User: The target is the Tfx family DNA-binding protein from Nitrososphaeria archaeon, and the binder is a nanobody. Residues are numbered sequentially along each chain shown.

Target sequence: MKKIVKPFLTEKQVKVLRLRMSGLTQDQVAEILKISREAVANLEKRAYVNIMRARQTLKIIEEMNLGDEVVIPTGTPLTDVPRKVLDRADMLGIKLVLGAEAIYNLVKKRARKKGDHLVAPLRIKILKTGKIKLIL

Starting nanobody: QVQLQESGGGLVQPGGSLRLSCAASGSTLSNHVVGWYRQVPGKERELVATITESGSTNFADSARGRFTISRGNAKNTVYLQMNNLKPEDTAVYYCWSFNLETNDPPTWGQGTQVTVSS

The two are predicted to dock like this:
């Protein structure tokens, strides 16, 4: 996700974390940033809450098959696979390198199938580069 | 973008002094906080001193009163003056900088050895 989505952490929160992870105390960070130690503590606390919320969200989307690995169930027609992959890439904000026909040909060549239907679940990783990887 | 090079380490007797230098290239240190860290093999890296872009300084308890930190922004260099050195000060000393304006990840130097031994 390039410039269309800002990170969940604010710039001030990132600054505090970077200094703290370098081994500085909250008092030292406060002096550097010219704010109170209490303000540093609050920024740090909110940053960790935001990190925890992000981790829980990622856990939930993994459980719901909404992450960057698309699991396509057994019995799915091969002709349906490209749409499922393209829809997931759109949801993730990733522009795929391959179009629908290229995805179909790759799946037809590599997937476990009988006729025009999958006989095992197919896992497809969508990379941030727009490439896809079949996990067989 | 900034590259850091430490110098001035070496062997010194207890009670002696050394002056470490951290020279920056590729960019200016004018908007950076700069620090010195040290690491004894097998232990975590620890903060020794920092100096802000405005010249404010801070020191770890182990360094306070014995070490001073200064910057010569005209030469893009930060100095750590270490006085009354003790065997416990033996470590690799690293320069570190953080650009307060861009918020990029910190930059580390390659380190310089300080050995305090009779």
């Amino acid at each position: 996700m390039k410039k269309i989505v800002k990170p969940f952490l604010t710039e001030k929160q990132v600054k505090v974390l970077r200094l703290r992870m370098s081994g500085l105390t909250q008092d030292q960070v406060a002096e550097i940033l010219k704010i109170s130690r209490e303000a540093v503590a609050n920024l740090e606390k909110r940053a960790y809450v935001n990190i925890m919320r992000a981790r829980q969200t990622l856990k939930i989307i993994e459980e719901m098959n909404l992450g960057d690995e698309v699991v396509i169930p057994t019995g799915t027609p091969l002709t349906d696979v490209p749409r499922k992959v393209l829809d997931r890439a759109d949801m993730l904000g990733i522009k795929l390198v391959l179009g629908a026909e290229a995805i179909y040909n790759l799946v037809k060549k590599r997937a476990r199938k009988k006729g025009d239907h999958l006989v095992a679940p197919l896992r497809i990783k969508i990379l941030k580069t727009g490439k896809i990887k079949l996990i067989l | 973008q900034v590259q850091l090079q430490e110098s001035g380490g070496g062997l010194v007797q207890p009670g002696g002094s050394l002056r470490l230098s951290c020279a920056a290239s590729g960019s200016t240190l004018s908007n950076h906080v700069v620090g010195w860290y040290r690491q004894v093999p097998g232990k975590e890296r620890e903060l020794v001193a920092t100096i802000t872009e405005s010249g404010s300084t801070n020191f770890a308890d182990s360094a306070r009163g014995r070490f001073t930190i200064s910057r010569g922004n005209a030469k893009n260099t930060v100095y750590l003056q270490m006085n009354n050195l003790k065997p416990e000060d033996t470590a690799v000393y690293y320069c570190w900088s953080f650009n307060l304006e861009t918020n990029d990840p910190p930059t580390w130097g390659q380190g310089t050895q300080v050995t305090v031994s009779s």

Every structure and every ranking discussed here comes from computation, not from an experiment. The starting sequence is the first working design. The first mutant changes Val33, in CDR1, to Ala. How does it do?

Advisor: Val33 to Ala is disfavored by the calculation, so the starting sequence stays the working design. The binder's Val33 rests against Ile32 of the target, one hydrophobic side chain on another. Ala is also hydrophobic but smaller, and probably leaves less surface to cover Ile32. The mutant's own pose is too uncertain to show what Ala33 does instead.

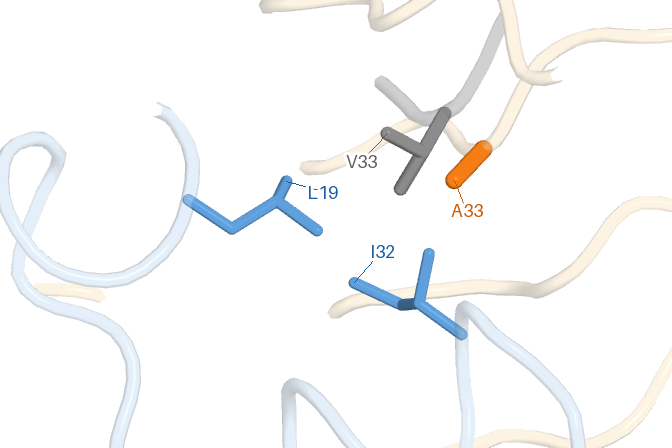
Close-up of Val33 to Ala with target residues Leu19 and Ile32; the old side chain is gray, the new one orange and the target's residues blue. Dashes in these pictures mark polar contacts in a single prediction; the text counts only contacts that most of the models share.

User: Now CDR3. The next mutant takes Phe98 to Lys. Does a positive charge work there?

Advisor: It underperforms in silico, and Phe98 stays. In the working design, Phe98 of the binder lies over Lys15, Arg18 and Leu19 of the target. Two of those three neighbors are positively charged, so a third positive charge is likely to be repelled, and the aromatic ring that covered Leu19 is gone too. The model does not place Lys98 reliably, so its new surroundings can't be read.

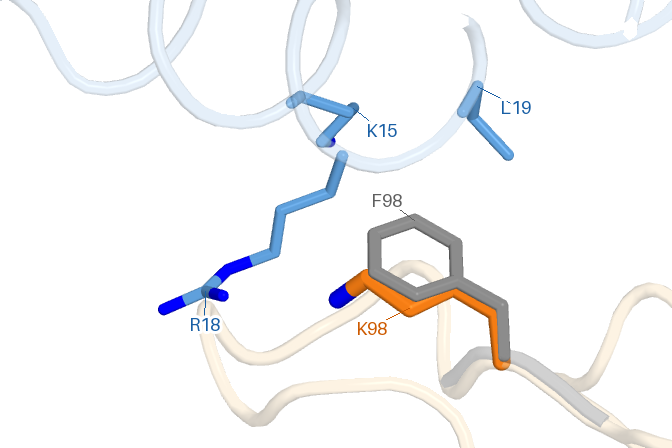
Close-up of Phe98 to Lys, with the variant laid onto the earlier design's pose, alongside target residues Lys15, Arg18 and Leu19.

User: What if position 98 stays hydrophobic but loses the ring, with a Phe98 to Met swap?

Advisor: Predicted binding is weaker again, and the working design is unchanged. Met carries no charge to clash with the target's Lys15 and Arg18, so repulsion can't be the whole story at this position. What Met and Lys both lack is an aromatic ring, and a flat ring may suit a surface made of Leu19 and the long side chains of Lys15 and Arg18. That remains an inference, since Met98 has no dependable position in the model.

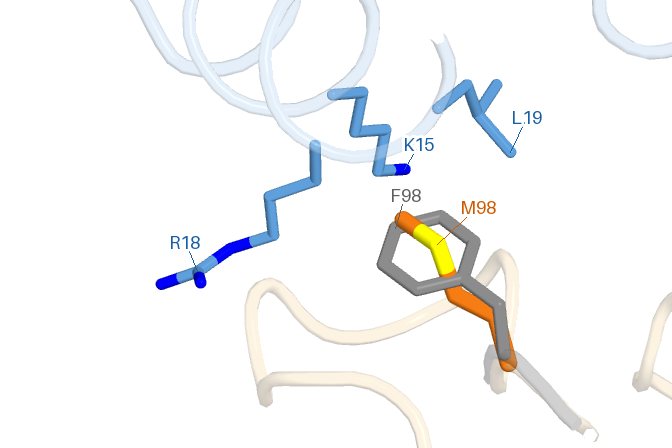
Close-up of Phe98 to Met with target residues Lys15, Arg18 and Leu19.

User: Moving to CDR2, Glu53 becomes Phe. What does that do?

Advisor: The predicted effect is close to nil, so Glu53 is kept. Before the swap, the binder's Glu53 forms a salt bridge with Lys34 of the target. Phe has no charge to offer Lys34 and finds no lasting contact of its own. Nearby, the binder's Thr52 also loses its contact with the target's Ile32. That these losses leave the ranking level suggests that the salt bridge adds little to the prediction.

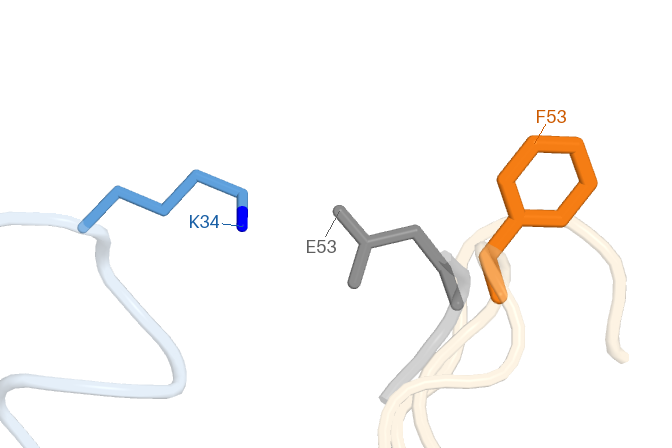
Close-up of Glu53 to Phe with target residue Lys34.

User: The next mutant is also in CDR2: Thr57 to Lys. Does the longer, charged side chain reach anything?

Advisor: No, and the calculation scores it level with the working design, which stays as it is. Thr57 has no steady contact with the target, and neither does Lys57. The one listed change is indirect: Thr52 of the binder no longer touches the target's Ile32. A charge with no partner within reach would be expected to contribute little.

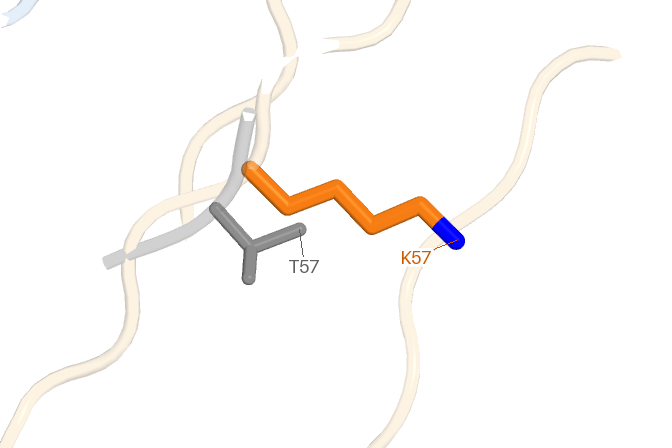
Close-up of Thr57 to Lys; no target residue is close enough to be drawn.

User: One position earlier, Ser56 is swapped for Phe. Is there something for a large ring to cover?

Advisor: Apparently not much. This mutant neither outperforms nor underperforms the working design in silico, so Ser56 remains. Ser56 only grazes Glu31 of the target, and Phe56 does no more than that despite its size. A hydrophobic ring has little to offer a negatively charged side chain. Around it, the binder's framework residue Leu47 picks up a contact with the target's Leu24, while Thr52 loses the one with Ile32.

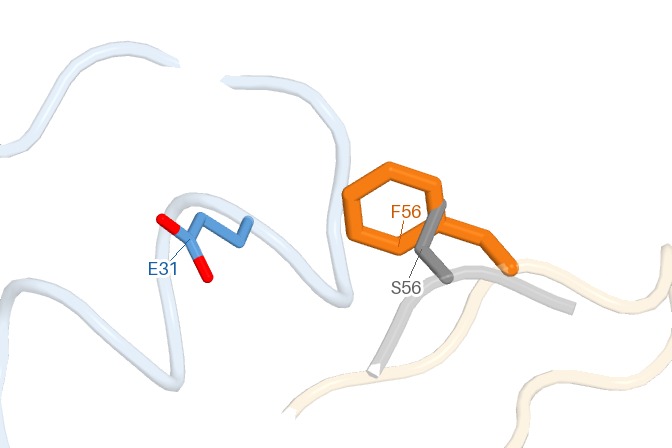
Close-up of Ser56 to Phe with target residue Glu31.

User: And the same position with a positive charge, Ser56 to Arg?

Advisor: This one is favored by the calculation, and the mutant becomes the working design. Arg56 of the binder forms a salt bridge with Glu31 of the target, and its side chain also hydrogen-bonds to the backbone of Glu31 and Ile32. It lies against Lys34 as well, where two positive charges sit close together, a likely drawback that the gains seem to outweigh. Leu47 touches the target's Leu24 here too, but it did the same in the Phe56 mutant without any benefit. The opposite charge facing Glu31 is therefore the likelier reason.

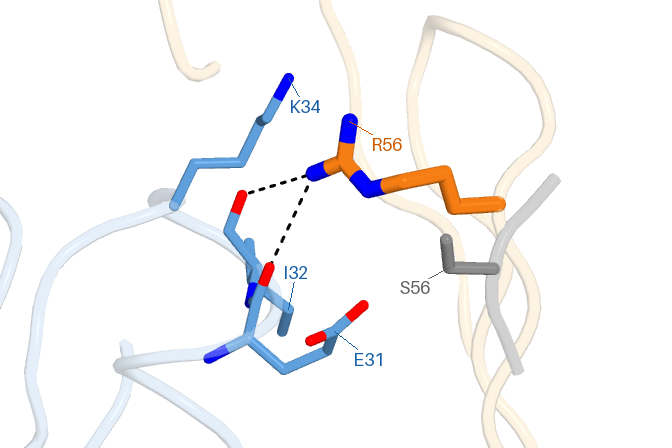
Close-up of Ser56 to Arg with target residues Glu31, Ile32 and Lys34.

User: With Arg56 in place, the next mutant goes back to CDR3 and changes Leu100 to Glu. Could it pair with a lysine on the target?

Advisor: The calculation disfavors it heavily, and Leu100 stays. In the working design, the backbone of Leu100 hydrogen-bonds to the target's Lys15, and in the starting design the side chain also touched Ile32. A negative charge near Lys15 might sound attractive, but it replaces a hydrophobic side chain close to the target's hydrophobic Ile32, and that exchange is probably costly. No reliable pose comes with the mutant, so whether Glu100 ever meets Lys15 is unknown.

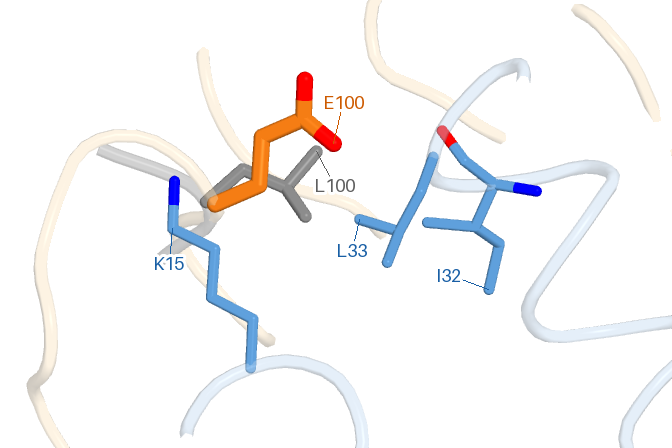
Close-up of Leu100 to Glu with target residues Lys15, Ile32 and Leu33.

User: Still in CDR3, Trp96 is cut down to Val. How much does the large side chain matter?

Advisor: A great deal, by this prediction: the mutant ranks far below the working design, which keeps Trp96. That Trp covers Leu19, Ser22 and Leu24 of the target and hydrogen-bonds to Ser22. Val is hydrophobic, but it is much smaller and its side chain can't form a hydrogen bond. It probably can't fill the same space, although the model gives no trustworthy view of Val96 itself.

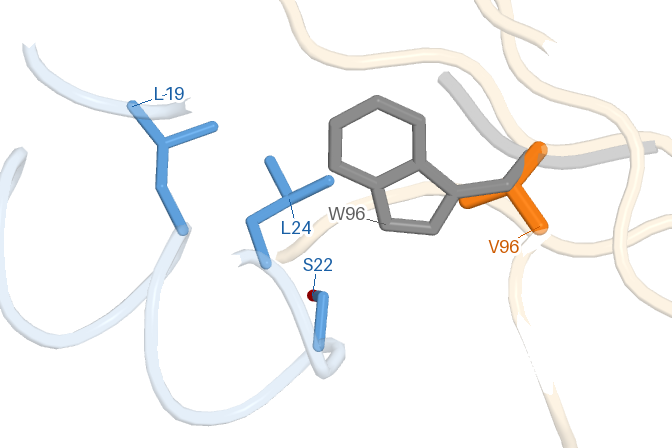
Close-up of Trp96 to Val with target residues Leu19, Ser22 and Leu24.

User: Toward the end of CDR3, Pro106 becomes Gly. Is the proline needed?

Advisor: Not according to the prediction, which shows no real difference, and the working design keeps Pro106. The proline touches Arg18 of the target, and Gly106, with no side chain, loses that contact. A hydrogen bond to the target's Ser22 also changes hands, lost by the binder's Trp96 and gained by its Tyr37. That trade may help to explain the level result, but the contacts don't settle it.

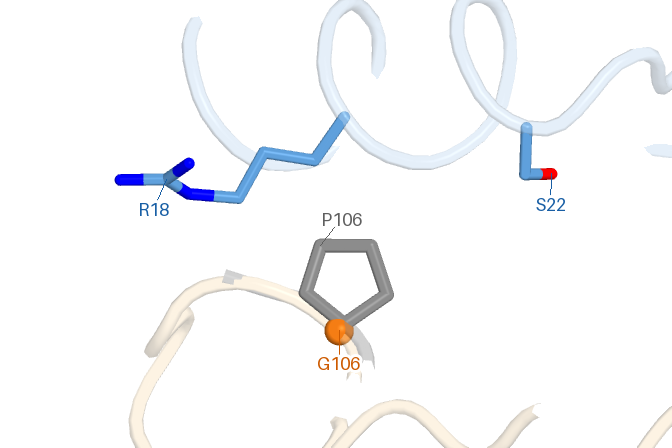
Close-up of Pro106 to Gly with target residues Arg18 and Ser22.

User: Next is Asn103 to Thr, also in CDR3. Does the shorter side chain give something up?

Advisor: It gives up a hydrogen bond, yet it outperforms the working design in silico and replaces it. Asn103's side chain bonds to the backbone of the target's Glu11 and lies against Val14 and Lys15. Thr103 loses that bond but touches Glu11, Val14 and Lys15, while the binder's backbone at this position still hydrogen-bonds to Arg18. Thr is less polar than Asn and has a methyl group, which may suit the surface around Val14 better.

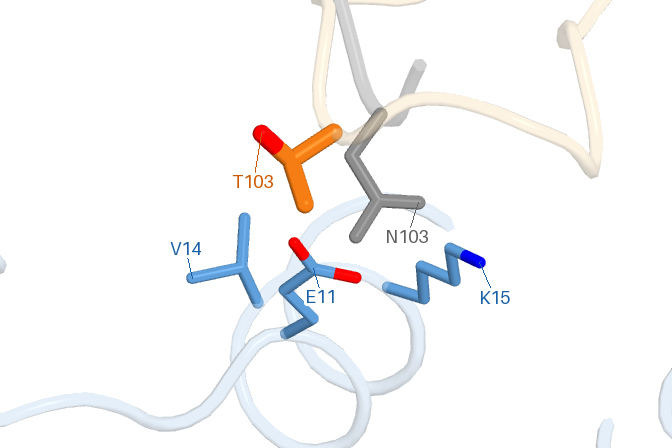
Close-up of Asn103 to Thr with target residues Glu11, Val14 and Lys15.

User: The working design now carries Arg56 and Thr103. Next door, Asp104 is lengthened to Glu. Any effect?

Advisor: Nothing that separates it from the working design, so Asp104 stays. The contact here is a hydrogen bond from the binder's backbone to Arg18 of the target, and it is present with either residue. Asp and Glu carry the same charge, so a small effect is unsurprising. Pro106 loses its contact with Arg18 in this mutant, again without a visible penalty.

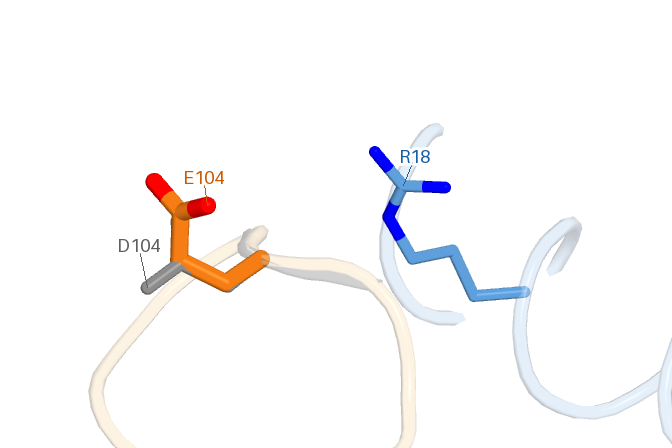
Close-up of Asp104 to Glu with target residue Arg18.

User: Position 96 comes up again, this time as Trp96 to His. Is a smaller, more polar ring enough?

Advisor: The predicted effect is strongly negative, and Trp96 is kept. His has a ring and can form hydrogen bonds, so neither feature alone seems to be sufficient. Like Val, it is smaller than Trp and probably covers less of the target's Leu19, Ser22 and Leu24. Here too the modelled pose is too uncertain to show where the new side chain goes.

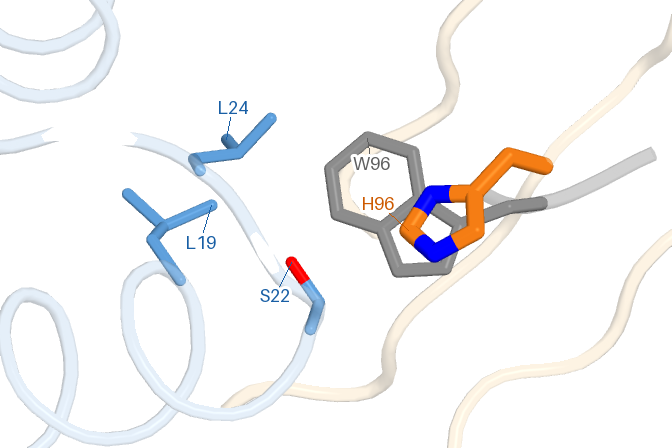
Close-up of Trp96 to His with target residues Leu19, Ser22 and Leu24.

User: Back in CDR2, Thr50 is swapped for Tyr. Is there room for it?

Advisor: There seems to be: predicted binding is much stronger, and this mutant becomes the working design. Thr50 hardly reaches the target, coming near only Leu24. Tyr50 lies across Leu24, Gln28, Glu31 and Ile32 and adds a hydrogen bond to Glu31. A large aromatic side chain with a polar hydroxyl suits such a mixed surface. Two other binder contacts appear alongside it, a salt bridge from Glu53 to the target's Lys34 and a hydrogen bond from Asn58 to Gln28, so Tyr50's own contacts may not account for the whole gain.

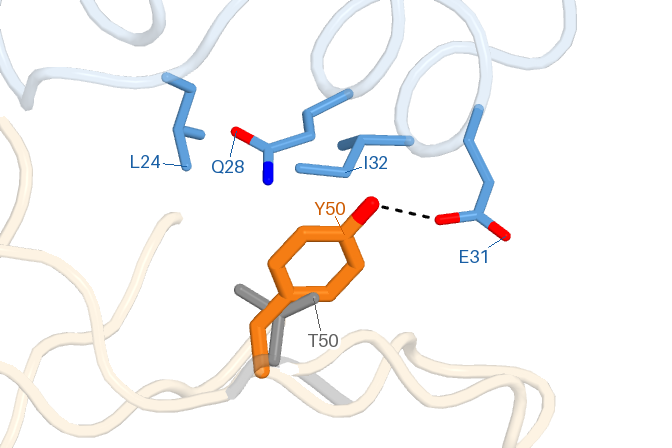
Close-up of Thr50 to Tyr with target residues Leu24, Gln28, Glu31 and Ile32.

User: With Tyr50 in place, Glu53 is tested again, now as Pro. Does its salt bridge matter more in this setting?

Advisor: The prediction doesn't show that it does. The mutant ranks level with the working design, and Glu53 is retained. Pro53 can't form the salt bridge with the target's Lys34 and makes no steady contact in its place. Leu100 of the binder gains a contact with Ile32, which might offset some of the loss. As with Phe53 earlier, losing this charge pair carries no clear cost.

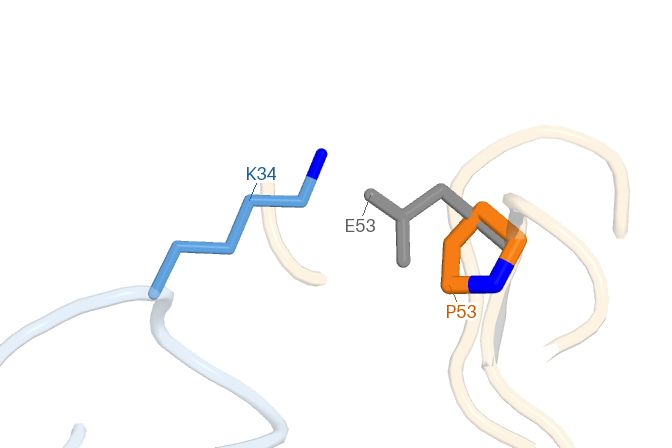
Close-up of Glu53 to Pro with target residue Lys34.

User: So which sequence is the best overall, and how does it compare with the start?

Advisor: It is the working design with three swaps: Ser56 to Arg, Asn103 to Thr and Thr50 to Tyr. It is predicted to bind far better than the starting nanobody, though confidence in its modelled interface is only moderate.

Final nanobody: QVQLQESGGGLVQPGGSLRLSCAASGSTLSNHVVGWYRQVPGKERELVAYITESGRTNFADSARGRFTISRGNAKNTVYLQMNNLKPEDTAVYYCWSFNLETTDPPTWGQGTQVTVSS

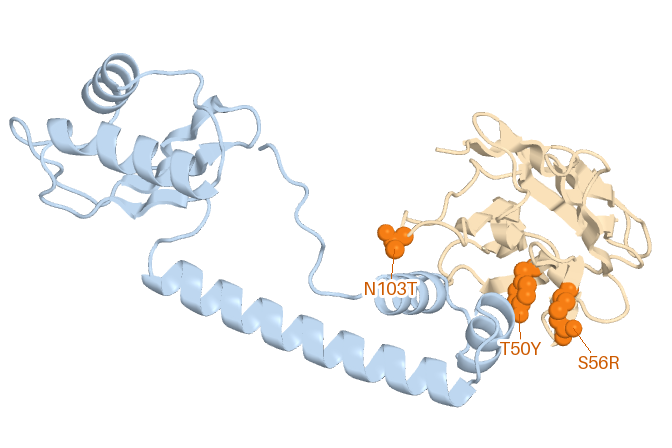
The whole final complex, with the target in pale blue, the binder in pale orange and the side chains that differ from the start as orange spheres.

User: What does this target want from a binder?

Advisor: The predictions favor a large aromatic core in CDR3. Position 96 calls for Trp over the target's Leu19, Ser22 and Leu24, as both Val and His fall far behind. Position 98 calls for Phe over Lys15, Arg18 and Leu19. Lys adds an unwelcome charge there, and Met shows that being hydrophobic is not enough. Leu100 should not become Glu, even with Lys15 nearby. At position 103, Thr is preferred to Asn beside Glu11, Val14 and Lys15.

CDR2 covers the other side of the site. Position 50 wants a broad side chain with some polarity, and Tyr is predicted to serve well across Leu24, Gln28, Glu31 and Ile32, perhaps helped by the contacts that appear around it. Position 56 wants a positive charge to meet Glu31; Phe there gains nothing. In CDR1, Val33 is preferred to the smaller Ala against Ile32.

Other positions look tolerant of the swaps tried. Glu53 can lose its salt bridge with Lys34, Pro106 can become Gly and Asp104 can become Glu, all without a clear change, and Lys at position 57 finds no partner. In short, the predictions favor keeping the aromatic residues of CDR3, placing positive charge near Glu31 but away from Lys15 and Arg18, and not counting on every new charge or contact to improve binding.